# Substitutions in a minibinder against a DUF1987 protein

A serine at the start of a target helix stands out in this site, because the binder hydrogen-bonds to both its side chain and its backbone. The target is a DUF1987 domain-containing protein from a Flavobacteriales bacterium, and the binder is a helical miniprotein of 68 residues. All structures and outcomes here are computed predictions, not measurements, and real binding may differ.

Target sequence: MPSINTRLRSVQYIGPPNMDPILELSPTEKTPAVTIDPGRGLFVITGCSIPENADRFYGPIQDMAERYVLAPVPTTTLHVELTYFNSSSSKYLLDLMKLLADLNASGRSSVVLEWWYAKGDLDMKEAGEDYRSLLDMPVKLKARDM

Starting binder: DEEEIEELLRRYRREFFRQILMLYLRLKEARRRGEGDDYASPYERERLEQLMRAYDAVRRLRRARRRR

Folding the sequences together gives this model.
Amino acid sequence: MPSINTRLRSVQYIGPPNMDPILELSPTEKTPAVTIDPGRGLFVITGCSIPENADRFYGPIQDMAERYVLAPVPTTTLHVELTYFNSSSSKYLLDLMKLLADLNASGRSSVVLEWWYAKGDLDMKEAGEDYRSLLDMPVKLKARDM
Amino acid sequence: DEEEIEELLRRYRREFFRQILMLYLRLKEARRRGEGDDYASPYERERLEQLMRAYDAVRRLRRARRRR
């Protein structure tokens, strides 16, 4: 909806441009914690990702991201911080990353992937490097101290 | 020697990971073009599952080798 319908309406609306509700999923032993805050352009996935049904777990997350890219805020951050992920998860993480890379390429939002890994975790560092080589968007590899 | 073994496992890990993702993208593109799941090659789906098992196995082996 264009924001220029009337001067009075544009002046009175001061809230965030994206009013979609926040998604919060609690972590389990097999699934990460997830926060999607569309008003802040923030996607956060932390923990361990070895879901028994990765398609079912990641489906709602992908659906919400697909709605977000229709009306994004000017900056978008995808924060991934996993201690482990299985191969079935890797495909759905890529789907989310490519959707947001397309958003970045469109110019409608400046998007960055932050890939966080524990210092010394070669497996997770290498995974981040591989995703970076496959994506057409900024990927920042960040080591966290223990 | 252990360094040579680790180097080989690192290369296999990366190769399997990249092949998983590239094959997955090809299968998705075929579905988007209207070929659907019914028209996707059973050979390619079985290959994807084999790559996924190999990737997970290499990672388990590397982790076991690092335990003392």

That serine, Ser87, meets the binder's second helix, while the first helix covers hydrophobic target residues bordered by charged ones. Residues numbered 84 and above always belong to the target. Each design is made from and compared with the working design, the best so far.

## Y24H+R59K

Binder Tyr24, in the first helix, touches Lys91 and hydrogen-bonds to Asp95. Arg59, in the second, contacts Tyr84, bonds to the Phe85 backbone and pairs with Asp123.

The design is predicted to bind more tightly and becomes the working design. His24 and Lys59 preserve both hydrogen bonds, and binder Arg13 takes up a salt bridge with Asp123. The smaller side chains may fit more easily, but neither can be credited alone.

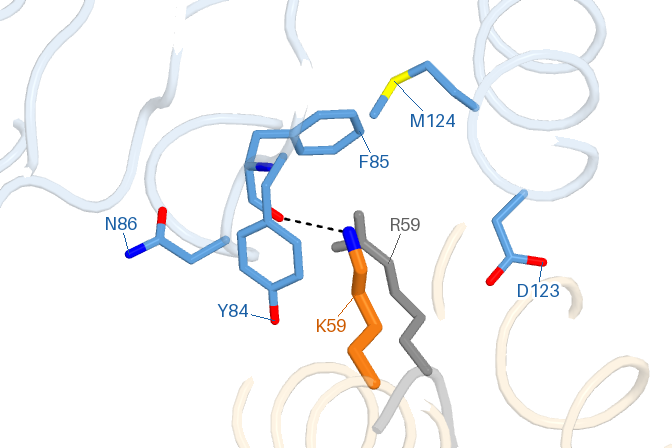
R59K near Tyr84, Phe85 and Asp123, with the old side chain gray, the new one orange and target residues blue. In every panel, a dashed line is a polar contact in that particular model; the text goes by what most predictions agree on, which may be fewer bonds.

## F17V+R62D

Binder Phe17, in the first helix, sits among Phe85, Ser90, Ala127, Asp130 and Tyr131. Arg62, in the second, forms a salt bridge with Asp123.

The modelled interaction gets weaker. Val17 only grazes Phe85 and Ser90, and Asp62 has no lasting partner. Valine is probably too short to fill the ring's space, though the lost salt bridge may contribute.

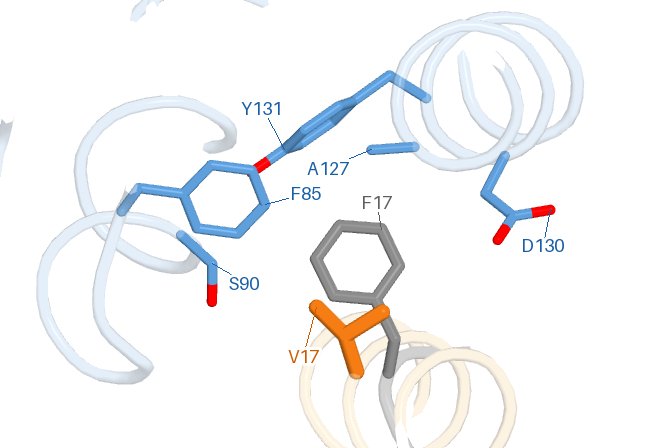
F17V beside target Phe85, Ser90 and Tyr131.

## R18K+L21F+K28S

Along the binder's first helix, Arg18 pairs with Asp130, Leu21 nestles against Ser90, Leu94, Tyr131 and Leu134, and Lys28 pairs with Asp95.

This design is far inferior by the score. Both salt bridges disappear, and Phe21 trades Ser90 and Tyr131 for Leu135. A rigid ring may fit poorly where leucine sat, but its effect is mixed with the lost charge pairs.

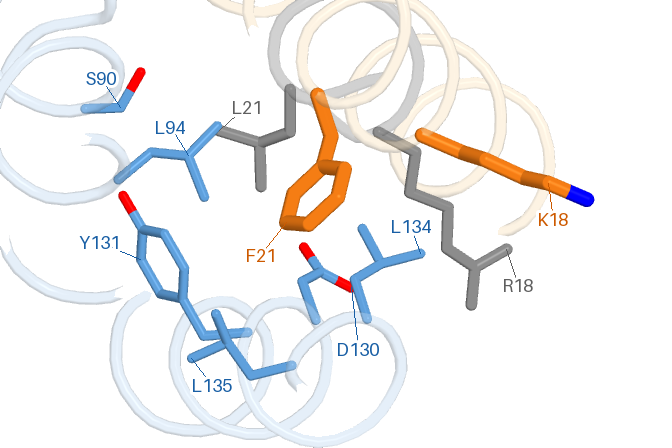
L21F and R18K near target Leu94, Asp130, Tyr131 and Leu134.

## E2D+R63K

Glu2, near the binder's amino terminus, has no regular target partner, while Arg63 in the second helix leans on Tyr84.

Predicted binding is essentially unchanged, so the working design stays. Lys63 still meets Tyr84 and Asp2 remains free, as seems reasonable for substitutions that preserve charge at the periphery.

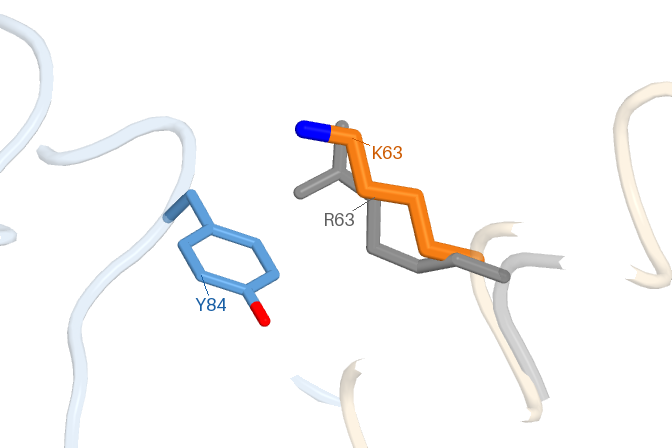
R63K next to target Tyr84.

## Y55W+R62E

In the binder's second helix, Tyr55 rests against Ser87 and Arg62 pairs with Asp123.

The design is about level by the score. Trp55 extends to Phe85 and Asn86, while Glu62 puts a negative charge near Asp123. Extra packing may offset repulsion, or both may matter little.

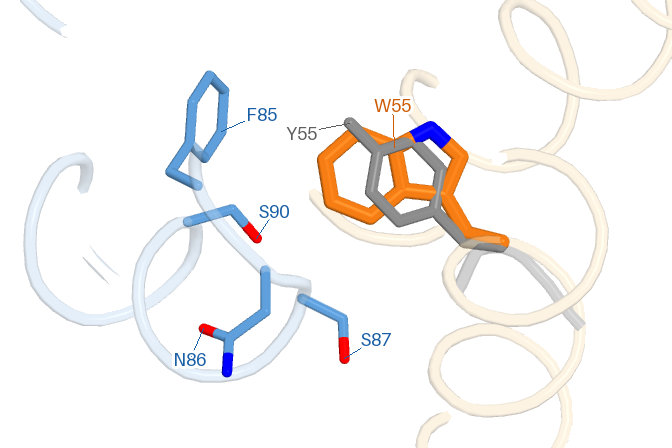
Y55W beside target Phe85, Asn86 and Ser87.

## E6D+K59Q+R60A

Binder Glu6 lies outside the interface. Lys59 touches Tyr84 and bonds to the Phe85 backbone, and neighbouring Arg60 brushes Tyr84.

The modelled interaction holds steady. Gln59 makes only glancing contacts and Ala60 none that persist, while binder Arg63 gains a hydrogen bond to Tyr84. The bond to Phe85 thus appears dispensable or replaceable.

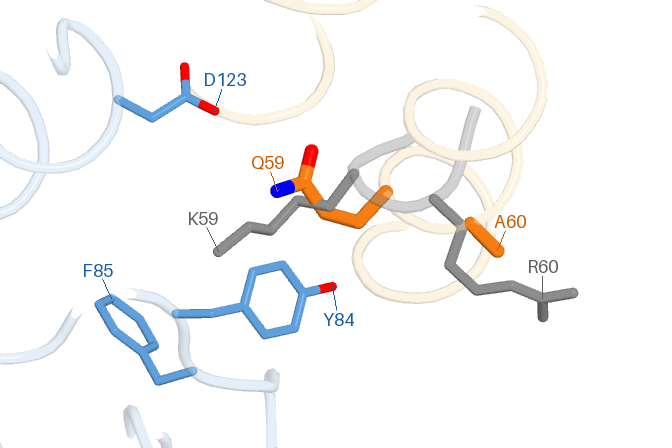
K59Q and R60A near target Tyr84, Phe85 and Asp123.

## F17I+H24Y+M52H

Binder Phe17 lies against Phe85 and Tyr131, and His24 bonds to Asp95. Met52, in the second helix, covers Ser87, Ser88 and Lys91.

Together the substitutions are predicted to impair binding severely. Ile17 touches only Ser87, His52 bonds to Ser87 but leaves Ser88 and Lys91, and the restored Tyr24 keeps the Asp95 bond. Lost packing at 17, and perhaps 52, is the likeliest cause.

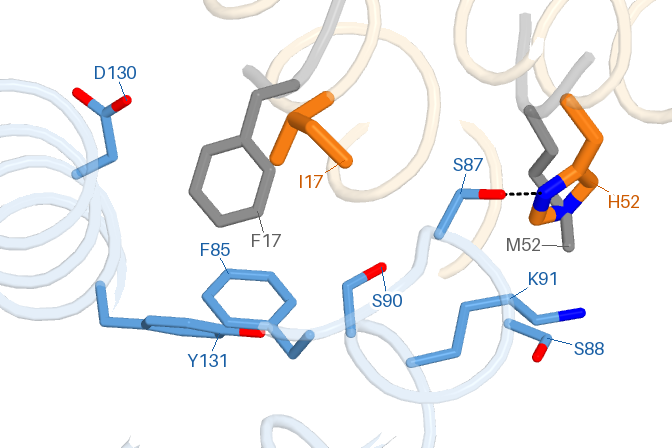
F17I and M52H among target Phe85, Ser87, Lys91 and Tyr131.

## L23V+D38S

Neither Leu23, in the binder's first helix, nor Asp38, in its loop, consistently touches the target.

There is no appreciable change in predicted binding. Val23 and Ser38 also stay out of the interface, which probably explains the indifference.

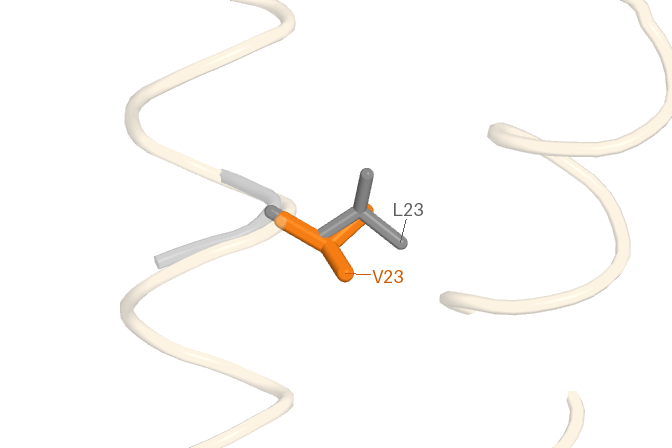
L23V, with no target residue near enough to draw.

## I20E+Y55N+K59L

Ile20, in the binder's first helix, lightly contacts Ser87, Ser90 and Lys91. Tyr55 rests on Ser87, and Lys59 bonds to the Phe85 backbone.

The design is predicted to bind much more weakly. Glu20 hydrogen-bonds to both serines and Asn55 to Ser87, while Leu59 retains only Tyr84. Polar groups must shed water to enter an interface, and the new bonds may not repay that cost or replace the ring at 55.

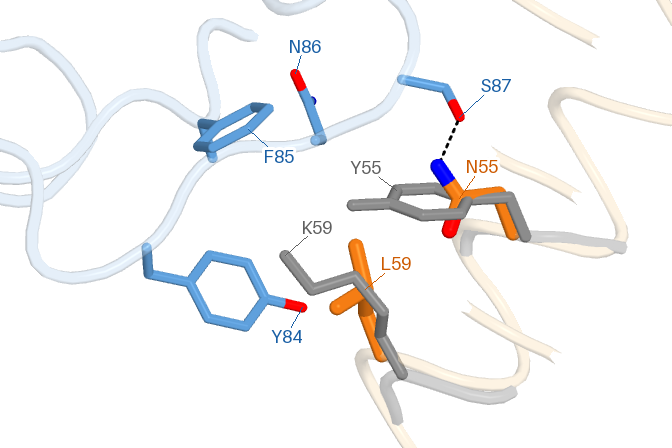
K59L and Y55N along target Tyr84, Phe85, Asn86 and Ser87.

## L21D+D56S

Binder Leu21 occupies the hydrophobic patch of Leu94, Tyr131 and Leu134. Asp56, in the second helix, hydrogen-bonds to the backbone and side chain of Ser87.

The modelled interaction gets far weaker, and the binder docks differently. Asp21 pairs with Lys98, while Ser56 loses hold of the target. Charging a hydrophobic contact and shortening a hydrogen-bond acceptor probably removes an anchor from each helix.

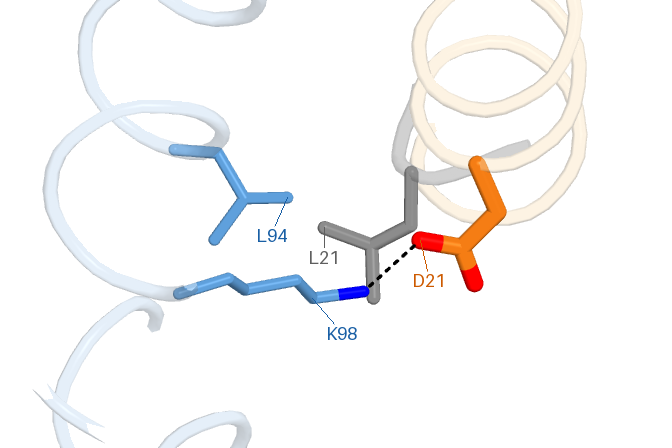
L21D near target Leu94 and Lys98, with the old binder overlaid on the new pose.

## F17W+L21F+R32H

Binder Phe17 and Leu21 share the surface around Tyr131. Arg32, farther along the same helix, has no stable partner.

By the score, the result is greatly inferior. Trp17 loses Phe85, Ser90 and Ala127 and reaches Leu134, Phe21 keeps leucine's partners, and His32 stays unengaged. Two enlarged side chains may crowd this surface, suggesting that shape matters as well as hydrophobicity.

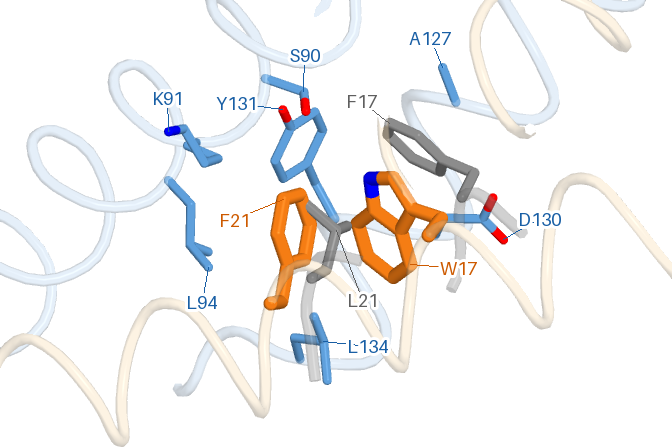
L21F and F17W against target Leu94, Asp130, Tyr131 and Leu134.

## R14E+K59L

Arg14, in the binder's first helix, forms salt bridges with Glu126, Glu129 and Asp130. Lys59 meets Tyr84 and the Phe85 backbone.

Predicted binding stays about the same. Glu14 now faces like charges, and Leu59 touches Tyr84 without the backbone bond. The contacts do not explain why these losses cost so little.

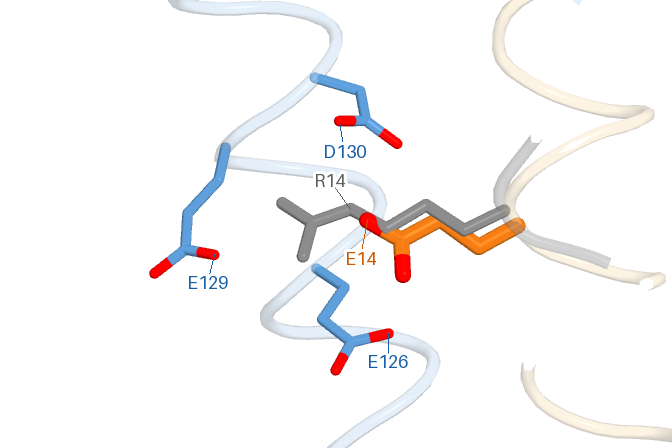
R14E facing target Glu126, Glu129 and Asp130.

## M52E+D56V

Binder Met52 and Asp56 both hold Ser87, with methionine also reaching Ser88 and Lys91.

This pair is predicted to impair binding. Glu52 bonds to Ser87 and gains a salt bridge with Lys91, but Val56 makes no lasting contact. Valine's side chain cannot hydrogen-bond, so losing the aspartate's grip is a plausible cause, consistent with L21D+D56S.

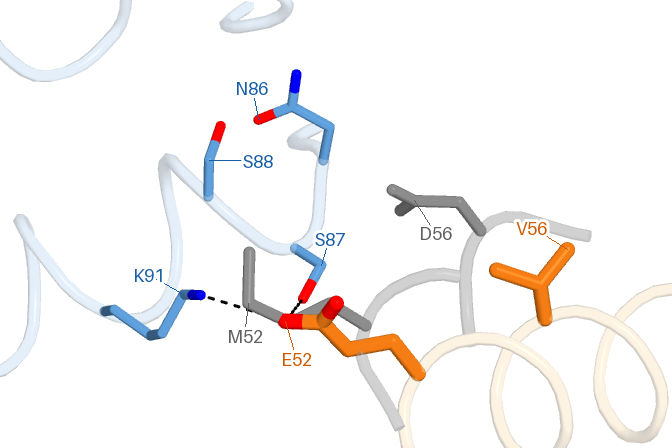
M52E and D56V around target Ser87, Ser88 and Lys91.

## R18M+R32K

In the binder's first helix, Arg18 pairs with Asp130, while Arg32 is unengaged.

The score hardly moves. Met18 lies against Asp130 and Leu134, and Lys32 finds no partner. Nonpolar contact, or binder Arg13 newly pairing with Asp130, may make up for the missing salt bridge.

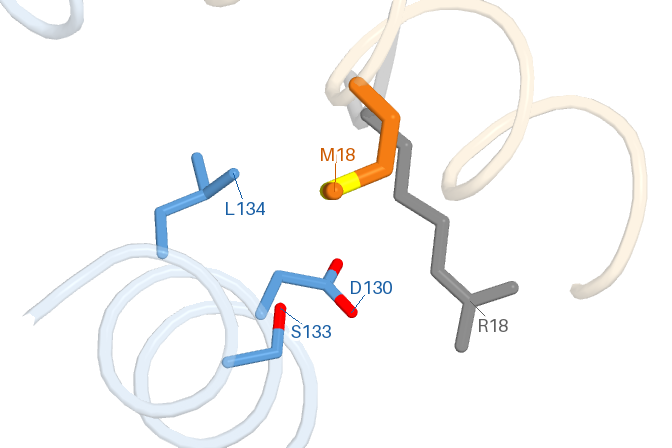
R18M beside target Asp130, Ser133 and Leu134.

## M52W+R60M

Binder Met52 spans Ser87, Ser88 and Lys91, and Arg60 skims Tyr84.

The design is predicted to bind about as tightly as the working design. The binder shifts, with Trp52 against Phe85, Asn86, Ser87 and Ser90 and Met60 off the target. Position 52 apparently can exchange one packing surface for another.

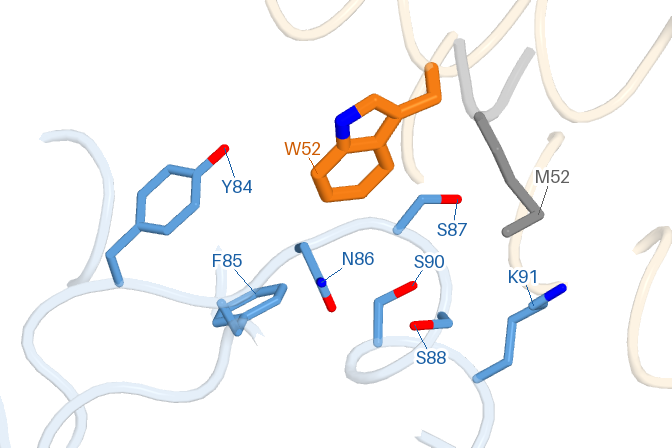
M52W near target Phe85, Asn86, Ser87 and Lys91.

## K28E+Y55W

Binder Lys28 forms a salt bridge with Asp95, and Tyr55 contacts Ser87.

The modelled interaction is of similar strength, and the working design still carries only Y24H+R59K. Glu28 sits near the like-charged Asp95, while Trp55 spreads over Phe85, Asn86, Ser87 and Ser90. Either the salt bridge is worth little or the broader ring compensates.

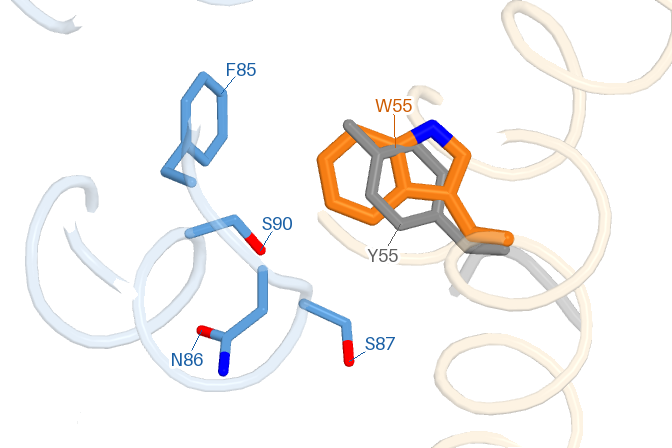
Y55W alongside target Phe85, Asn86, Ser87 and Ser90.

## K28M+Y55F+K59Q

Binder Lys28 pairs with Asp95, Tyr55 lies on Ser87, and Lys59 engages Tyr84 and the Phe85 backbone.

This combination is superior by the score and becomes the working design. Met28 contacts Asp95 and Lys98, Phe55 covers Phe85, Asn86 and Ser87, and Gln59 keeps lysine's contacts. Elsewhere, binder His24 reaches Leu94 and Arg32 pairs with Asp102. Broader packing may be responsible, though no substitution is isolated.

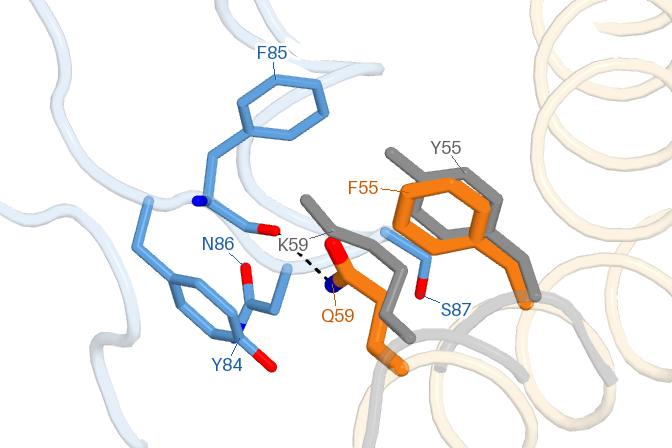
Y55F and K59Q beside target Tyr84, Phe85, Asn86 and Ser87.

## F17D+R32M

Binder Phe17 still sits among Phe85, Ser90, Ala127, Asp130 and Tyr131. Arg32 now pairs with Asp102, close to Lys98.

The design is predicted to bind far more weakly. The binder cannot be placed reliably, so no new contacts can be read. Aspartate probably suits position 17 poorly because it removes the ring and brings negative charge toward Asp130.

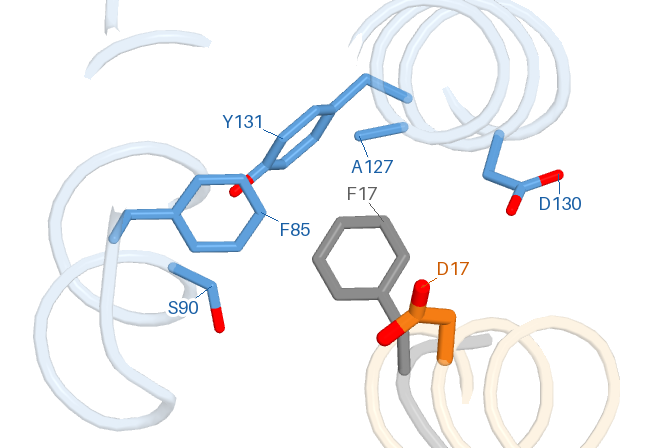
F17D near target Phe85, Asp130 and Tyr131, with the variant superimposed on the earlier design's pose.

## What the target wants from a binder

The best design overall carries Y24H+K28M+Y55F+R59Q relative to the starting binder and is predicted to bind more tightly, with a confidently modelled interface.

Final binder: DEEEIEELLRRYRREFFRQILMLHLRLMEARRRGEGDDYASPYERERLEQLMRAFDAVQRLRRARRRR

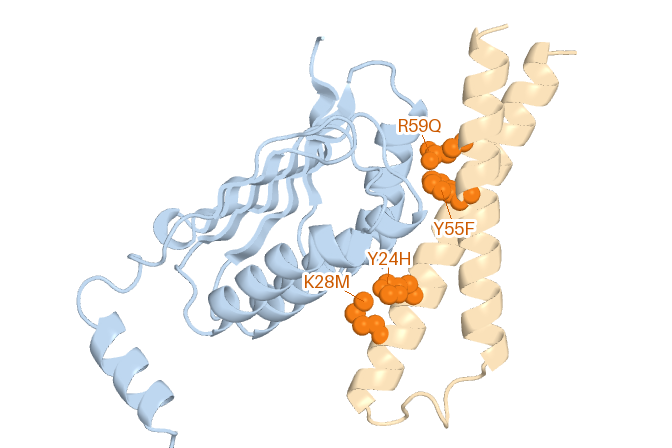
The final complex, with the target pale blue, the binder pale orange and side chains that differ from the start as orange spheres.

The predictions favor a binder built around Phe17, Leu21 and Asp56: a phenyl ring against target Phe85 and Tyr131, a medium aliphatic side chain against Leu94 and Leu134, and a carboxylate holding Ser87. Every design replacing one of these has weaker predicted binding, although each also carries other substitutions.

Around that core, the favored combination has histidine at 24 bonding to target Asp95, methionine at 28 reaching Lys98, phenylalanine at 55 over Phe85 to Ser87, and glutamine at 59 beside Tyr84. Position 55 accepts several aromatic rings, and 52 accepts methionine or tryptophan. The charges at binder positions 14, 18, 28, 59 and 62 appear negotiable.

The predictions argue against shrinking or enlarging Phe17, enlarging Leu21, placing acids at 17, 20 or 21, and giving up Asp56. New hydrogen bonds or salt bridges do not rescue the modelled interaction in designs that disturb this core.